# Reading an antibody interface on a DUF559 protein

Target, a DUF559 domain-containing protein from Caulobacterales: MNRTALARRLRQRQTFAEKALWTLVRNRRLGGFKFQRQAVIDRYIVDFVCESAKVIVELDGAAHDGREEHDANRARILEPCGYLVLRFRNEQVLVDPGGTTDEILTVLRMGRA

Starting antibody Fv, VH and VL: VH: EVQLQESGPSLVKPSQTLSLTCSVTGDSGSSGDLSWIRKFPGNKLEYMGYIDYDDDTNYHPSLKSRISITRDTSKNQYYLQLNSVTTEDTATYYCASWDGTVWGAGTTVTVSS VL: DIVLTQSPATLSVTPGDSVSLSCRASQSVYGFLHWYQQKSHESPRLLIKYAYALMSGIPSRFSGSGSGTDFTLSINSVETEDFGMYFCQQSLIDPETFGGGTKLEIK

The predicted pose of the binder on its target:
């Protein structure tokens, strides 16, 4: 399966926390920045990306808990490409959406000219 | 400062179409998403729906068959149409930014024969 | 639809009293709960976003707490300008819904 087809399948099966974060950032809702979900960057599919600011947002839910080594390798590859990777736990997004969006927005604005 | 103002008829007969306009003035730092909310006699609020930056709409299921939200970006105006009104549609109608930070003053519409 | 049940329906207090207004959701809305104030003949005013985040220009005597299904708006030392209606609203699950409101009135 190519990575584009896999990305489409992952968008169809998003967790509840992923759907909640998408609701917060979709349609330029967060500071006017455009986000894409389940985007292909290099060999990875990332949860969310704002290409104009080169910010990736990842959710580290229960499905990600045993994968810290893989996530560190992903950051090492994507950061040299100019992307900053932000990580949030699923419950963090759900329980504290205001704090989550404040953190993301702060980073987004640091990259704006 | 962004300002919103509703306008339209204060009296509509049953079975007619209610048409309201929301006019936007001032500098907006947020997205183009705009919501319509109404307040019934007895202080019950109902979220009617919204239109987003890409002109996609989301409507309350109970209104979906008779509501239309549109906009004209050249005029900085948003429109609400509610077809086949009854006395139960008597309410004060508000437009608001999607995040709830800016509201119009509201316009009271009475549906009566 | 998510039902938000506010209690009490009416709360009669003297200025200077501290009060708590309750909002209970029919299912978890996590932190996606907001509080509005509406005085007579005025538009709703957003007080608190995401359960606890106080909006700019709102006095610090207002605070919010809770998560999931049980939320509280607290007013420490009520002032005369605070009387009016208070509504909670959830924004997690479409359609977005409001509570039935609590009327805060002078005793």
């Amino acid at each position: 399966m190519n990575r584009t087809a896999l990305a489409r399948r992952l968008r169809q099966r998003q967790t509840f926390a992923e759907k909640a974060l998408w609701t917060l950032v979709r349609n330029r809702r967060l500071g006017g920045f455009k986000f894409q979900r389940q985007a292909v960057i290099d060999r990875y599919i990332v949860d969310f990306v704002c290409e104009s600011a080169k910010v990736i947002v990842e959710l580290d839910g229960a499905a990600h808990d045993g994968r810290e080594e893989h996530d560190a390798n992903r950051a090492r590859i994507l950061e040299p490409c100019g992307y900053l990777v932000l990580r949030f736990r699923n419950e963090q997004v759900l329980v504290d959406p205001g704090g989550t969006t404040d953190e993301i927005l702060t980073v987004l604005r640091m990259g704006r000219a | 400062e962004v300002q919103l103002q509703e306008s339209g008829p204060s009296l509509v007969k049953p079975s007619q179409t209610l048409s309201l306009t929301c006019s936007v003035t001032g500098d907006s730092g947020s997205s183009g998403d705009l919501s319509w909310i109404r307040k019934f006699p007895g202080n019950k609020l109902e979220y009617m729906g919204y239109i987003d930056y890409d002109d996609d709409t989301n409507y309350h299921p109970s209104l979906k068959s008779r509501i239309s939200i549109t906009r004209d970006t050249s005029k900085n105006q948003y429109y609400l149409q509610l077809n086949s009104v009854t006395t139960e549609d008597t309410a004060t109608y508000y437009c608001a930014s999607w995040d709830g930070t800016v509201w119009g003053a509201g316009t009271t519409v009475t549906v009566s024969s | 639809d998510i039902v938000l049940t506010q209690s009490p329906a009416t709360l009669s207090v003297t200025p200077g009293d501290s009060v708590s207004l309750s909002c209970r959701a029919s299912q978890s809305v996590y932190g996606f709960l907001h509080w509005y104030q509406q005085k007579s003949h005025e538009s709703p005013r957003l007080l608190i976003k995401y359960a606890y985040a106080l909006m700019s220009g709102i006095p610090s005597r207002f605070s919010g707490s809770g998560s999931g299904t049980d939320f509280t708006l607290s007013i420490n030392s009520v002032e005369t300008e605070d009387f009016g209606m208070y509504f909670c609203q959830q924004s997690l699950i479409d359609p977005e819904t409001f509570g039935g409101g609590t009327k805060l009135e002078i005793k």

The site has two parts, numbered here sequentially along each chain. VL faces a largely hydrophobic helical surface, including target Phe16, Ala20, Leu24, Leu94, Pro97 and Gly98. VH faces a positively charged target loop, Arg26 to Arg29. All structures and outcomes are computed predictions, with no laboratory measurement behind them.

## The helical surface and the neighbouring loop

Bearing the VL Y30R substitution, the binder is predicted to bind much less strongly. VL Tyr30 rests against target Phe16 and Leu94, whereas the arginine variant has no reliable docked arrangement. A flexible, charged chain is probably a poor replacement for a ring beside these hydrophobic residues.

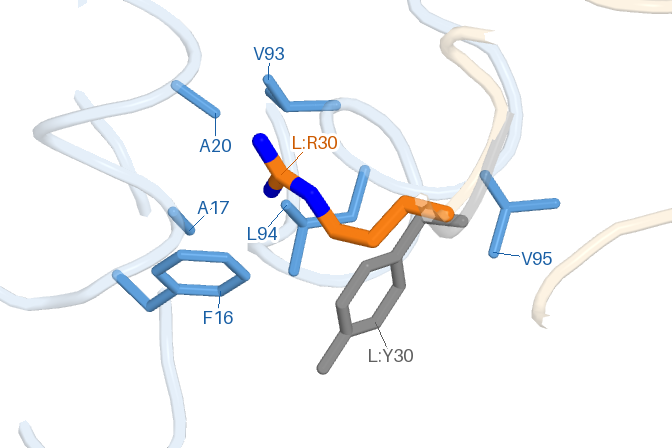
VL Y30R overlaid on the earlier pose near target Phe16 and Leu94, with the old side chain gray, the new one orange and the target blue. Here and below, any dashes link polar atoms that lie close in one sampled model; the text goes by what most predictions agree on, which may be fewer bonds.

According to the structural model, VH D52L decreases binding. VH Asp52 hydrogen-bonds to target Asn27; leucine cannot, and lies against Arg26 instead. VH Tyr50 also loses its hydrogen bond to Arg26. Although VH Trp98 gains contact with target Thr23, packing apparently does not repay the lost polar bonds.

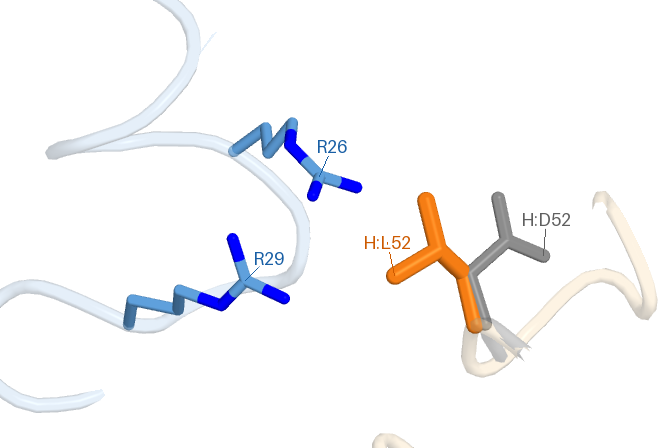
VH D52L near target Arg26 and Arg29, with the old binder overlaid on the new pose.

VL Y50N: a worse binder, by prediction. The tyrosine spans target Leu24, Pro97 and Gly98, while the smaller asparagine reaches only Pro97. A new salt bridge from VH Asp52 to target Arg26 does not compensate, suggesting that the ring's broad coverage matters.

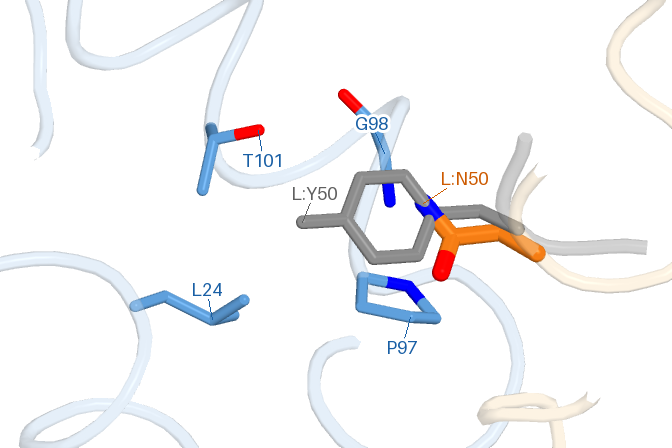
VL Y50N beside target Leu24, Pro97 and Gly98.

The VH Y50F + VL Y50G variant shows sharply reduced predicted binding. It removes both the VH hydroxyl that bonds to target Arg26 and the VL ring over Leu24, Pro97 and Gly98. No dependable pose emerges, and the step cannot separate the two losses.

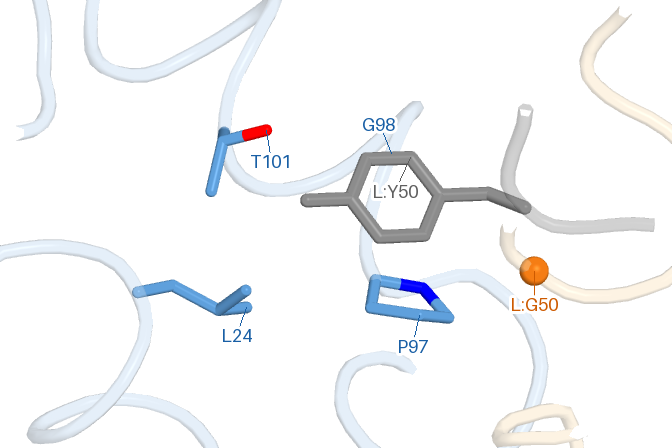
VL Y50G beside target Leu24, Pro97 and Gly98.

Modelled binding with VL Y30I + L92G worsens greatly, and the docking becomes uncertain. Both original side chains touch target Phe16, and Tyr30 also meets Leu94. Shrinking them together plausibly leaves this hydrophobic patch poorly covered.

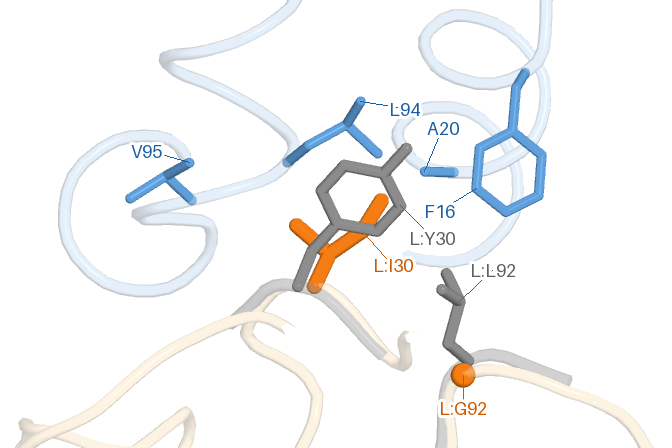
VL Y30I + L92G overlaid on the earlier pose near target Phe16 and Leu94.

## The arginine loop and the backbone at Leu94

For VH D33E, the prediction is improved binding, and this variant replaces the starting design as the current lead. Both acids form a salt bridge with target Arg29, so the contacts alone do not explain the gain. Glutamate's extra methylene may allow a more comfortable geometry.

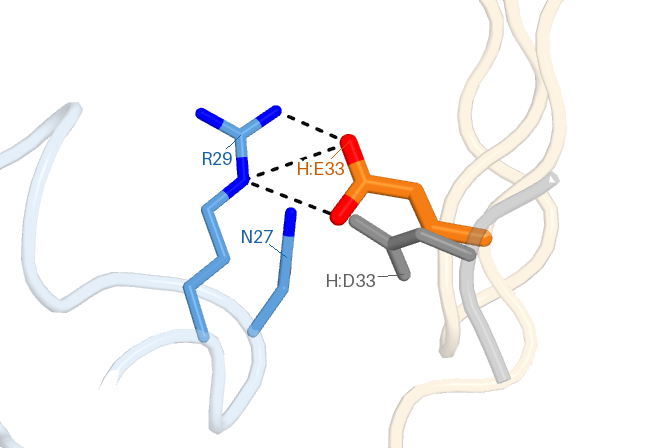
VH D33E beside target Asn27 and Arg29.

Carrying VH Y53R + VL Y30S, the binder is expected to bind less strongly than the current lead. VH Tyr53 only grazes target Asn27 and Arg28; arginine packs against them but brings its positive charge close to Arg28. VL Ser30 keeps contact with target Leu94 and loses Phe16. Repulsion, lost packing or both could be responsible.

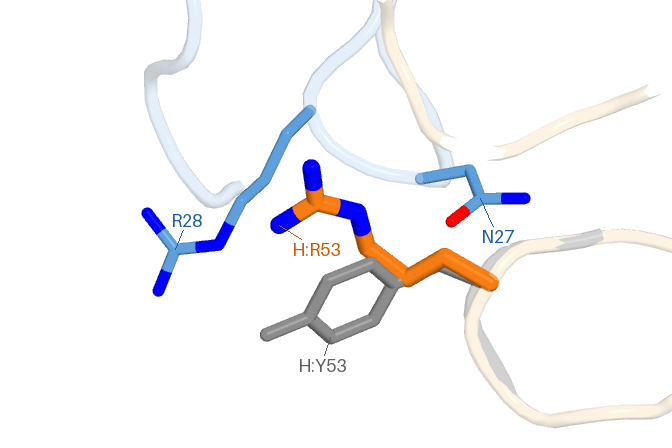
VH Y53R beside target Asn27 and Arg28.

In the structural model, VH E33Q + VL G31K greatly decreases binding and leaves no trustworthy pose. Glutamine lacks the charge for the salt bridge to target Arg29. Lysine adds a long side chain where VL Gly31 makes a backbone-to-backbone hydrogen bond with target Leu94. Either could disturb docking.

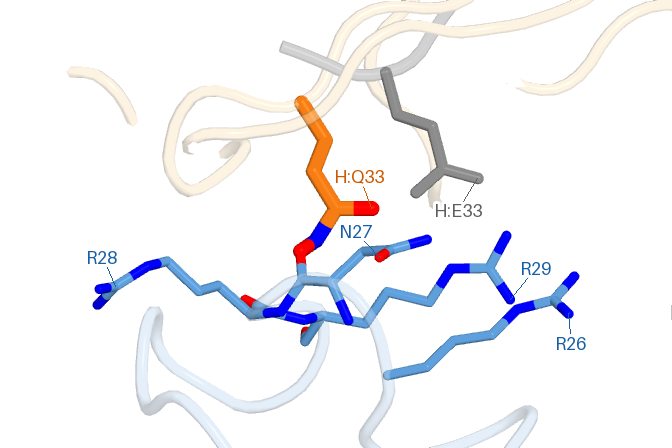
VH E33Q beside the target loop from Arg26 to Arg29.

VH Y50L + D52E: a better predicted binder, and the new current lead. VH Leu50 gives up tyrosine's hydrogen bond and packing with target Arg26, and merely brushes Arg29. Meanwhile VH Glu52 forms a salt bridge with Arg26 and a hydrogen bond with Asn27, where aspartate in the preceding lead only packed against Asn27. The longer acid seems to take over Arg26, although neither substitution is tested alone.

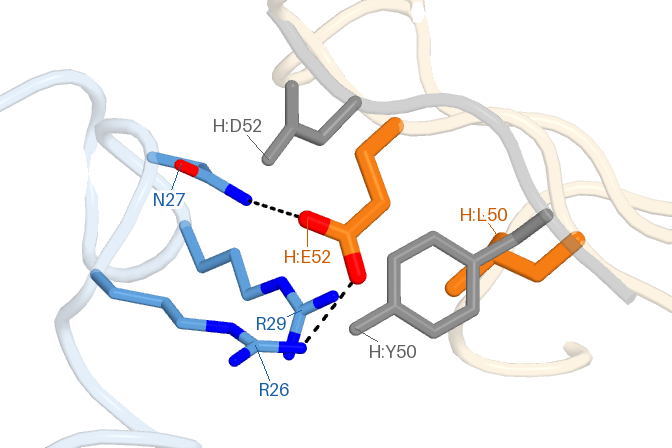
VH Y50L + D52E beside target Arg26, Asn27 and Arg29.

The VH E33D + VL G31F variant shows far weaker computed binding, with no settled pose. In the current lead, VH Glu33 bonds to target Asn27 as well as Arg29, and a shorter acid may not reach both. Yet aspartate supports docking in the starting design, so suspicion also falls on the ring added at the VL backbone contact with Leu94.

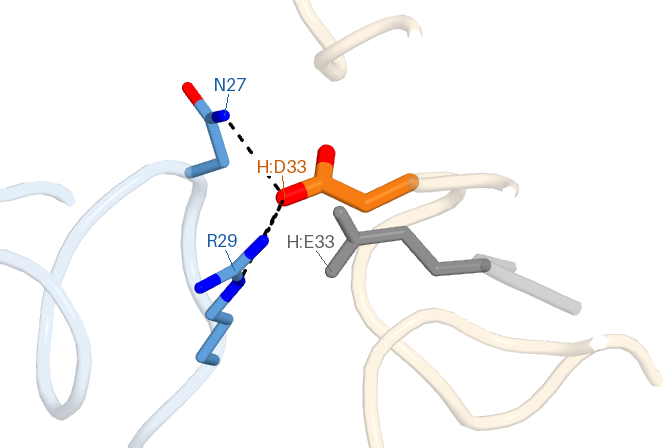
VH E33D beside target Asn27 and Arg29.

Predicted binding with VH D55G holds about level, and the current lead stays. Neither aspartate nor glycine makes steady contact with the target. An acid in this loop seems to offer little without a partner in reach.

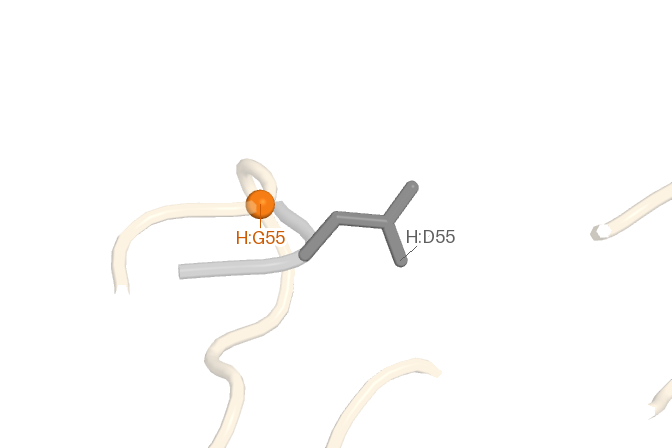
VH D55G, with no target residue close enough to be drawn.

For VH Y53F + VL G31L, the model calls binding much weaker and cannot place the antibody reliably. VH Tyr53 packs against target Asn27, and phenylalanine preserves its ring. Leucine at the VL backbone contact with Leu94 is the more drastic change, though this pair alone cannot assign the cause.

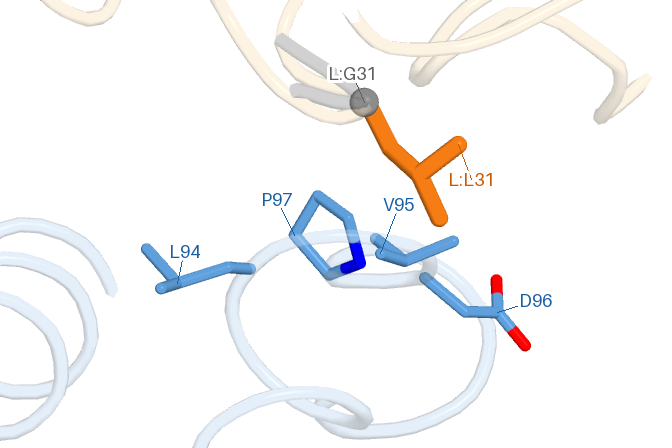
VL G31L overlaid on the earlier pose near target Leu94 to Pro97.

## The surface around Pro97 and its margins

With VH L50R + VL Y50R, the binder is predicted to bind far less strongly, and its position is unresolved. One arginine replaces a leucine near target Arg29, risking repulsion. The other replaces the ring over Leu24, Pro97 and Gly98, putting charge against a nonpolar surface.

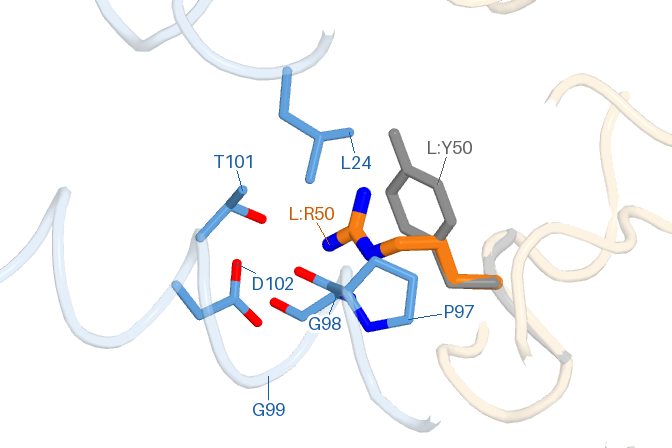
VL Y50R overlaid on the earlier pose near target Leu24, Pro97, Gly98 and Asp102.

According to the model, VH W98D + VL F32I decreases binding steeply, leaving no credible pose. VH Trp98 packs against target Arg29, while VL Phe32 contacts Ala20, Leu24, Leu94 and Pro97. Aspartate could in principle pair with arginine, but both replacements surrender broad aromatic surfaces, which may outweigh any attraction.

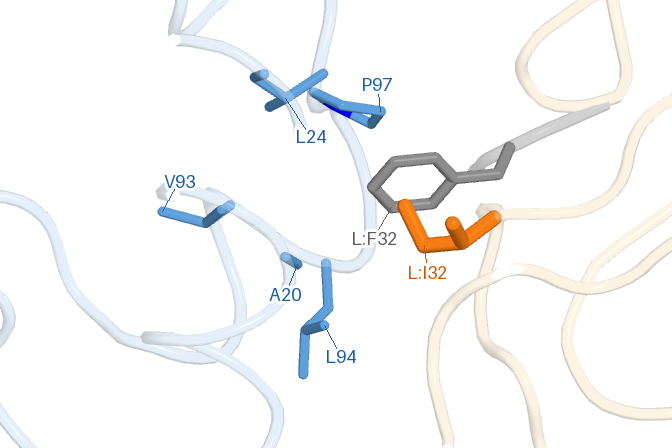
VL F32I beside target Ala20, Leu24, Leu94 and Pro97.

VH E33M + VL Y50E: a far worse binder in the prediction, again without reliable docking. Methionine cannot reproduce the polar bonds to target Asn27 and Arg29, and glutamate puts charge where tyrosine covers Leu24, Pro97 and Gly98. Both look like chemical mismatches.

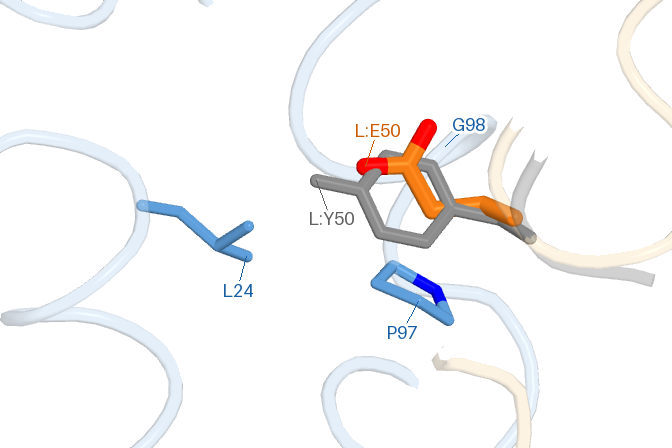
VL Y50E beside target Leu24, Pro97 and Gly98.

The VL A53K + E96Q variant shows improved predicted binding and becomes the current lead. VL Ala53 has no steady target contact, but lysine reaches Asp102 and forms a salt bridge. VL position 96 makes no steady contact with either side chain. The new bridge is the likelier explanation, although removing the VL Glu96 charge could contribute.

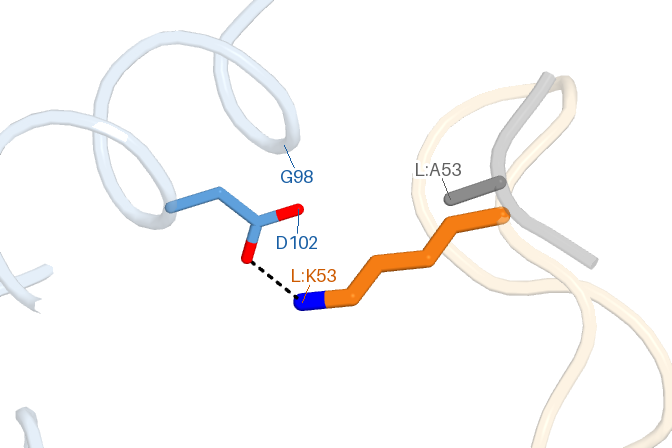
VL A53K beside target Gly98 and Asp102.

Computed binding with VL G31L alone worsens drastically, and no convincing pose remains. Glycine probably lets the VL backbone approach target Leu94 closely enough to hydrogen-bond; a side chain may collide with the target or distort the loop. This could also account for the earlier pairs that alter Gly31, so they say little about their VH substitutions.

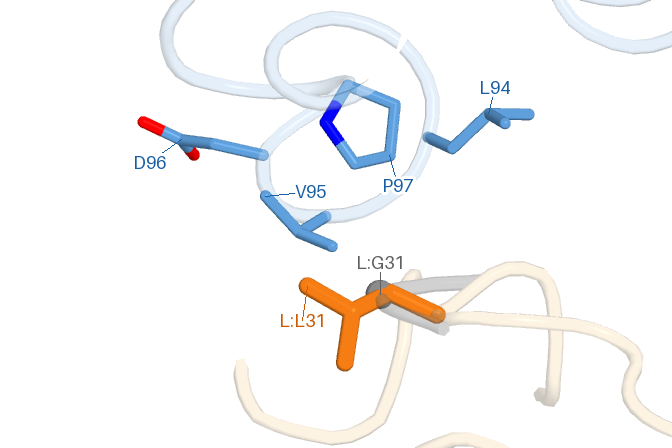
VL G31L overlaid on the earlier pose near target Leu94, Val95, Asp96 and Pro97.

## The complete interface

The best design carries VH D33E + Y50L + D52E and VL A53K + E96Q. It is predicted to bind far better than the start, with a confidently modelled interface.

Final sequence: VH: EVQLQESGPSLVKPSQTLSLTCSVTGDSGSSGELSWIRKFPGNKLEYMGLIEYDDDTNYHPSLKSRISITRDTSKNQYYLQLNSVTTEDTATYYCASWDGTVWGAGTTVTVSS VL: DIVLTQSPATLSVTPGDSVSLSCRASQSVYGFLHWYQQKSHESPRLLIKYAYKLMSGIPSRFSGSGSGTDFTLSINSVETEDFGMYFCQQSLIDPQTFGGGTKLEIK

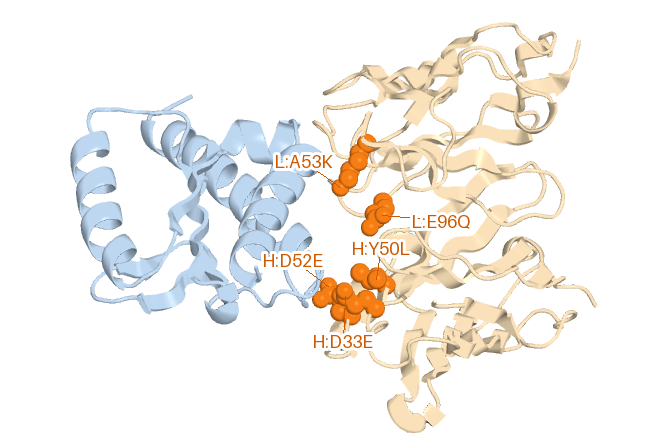
The final complex, with the target pale blue, the binder pale orange and side chains that differ from the start as orange spheres.

On the helical surface, the predictions favor aromatic coverage. VL Tyr50 spans target Leu24, Pro97 and Gly98, and VL Tyr30 now rests on Leu94 and Val95. VL Phe32 lies among Ala20, Leu24, Leu94 and Pro97, and VL Leu92 covers Phe16, though these two are changed only in pairs. Glycine at VL 31 preserves the backbone bond to Leu94. At the margin, VL Tyr52 hydrogen-bonds to Asp96, and lysine at VL 53 pairs with Asp102.

At the basic loop, the predictions favor long acids: VH Glu33 for target Arg29 and VH Glu52 for Arg26, both also bonding to Asn27, with VH Trp98 packed against Arg29. They argue against adding bulk at VL 31, trading the VL rings for small or charged residues, or making VH 52 hydrophobic. Less certainly, they also disfavor positive charge facing the target's arginines.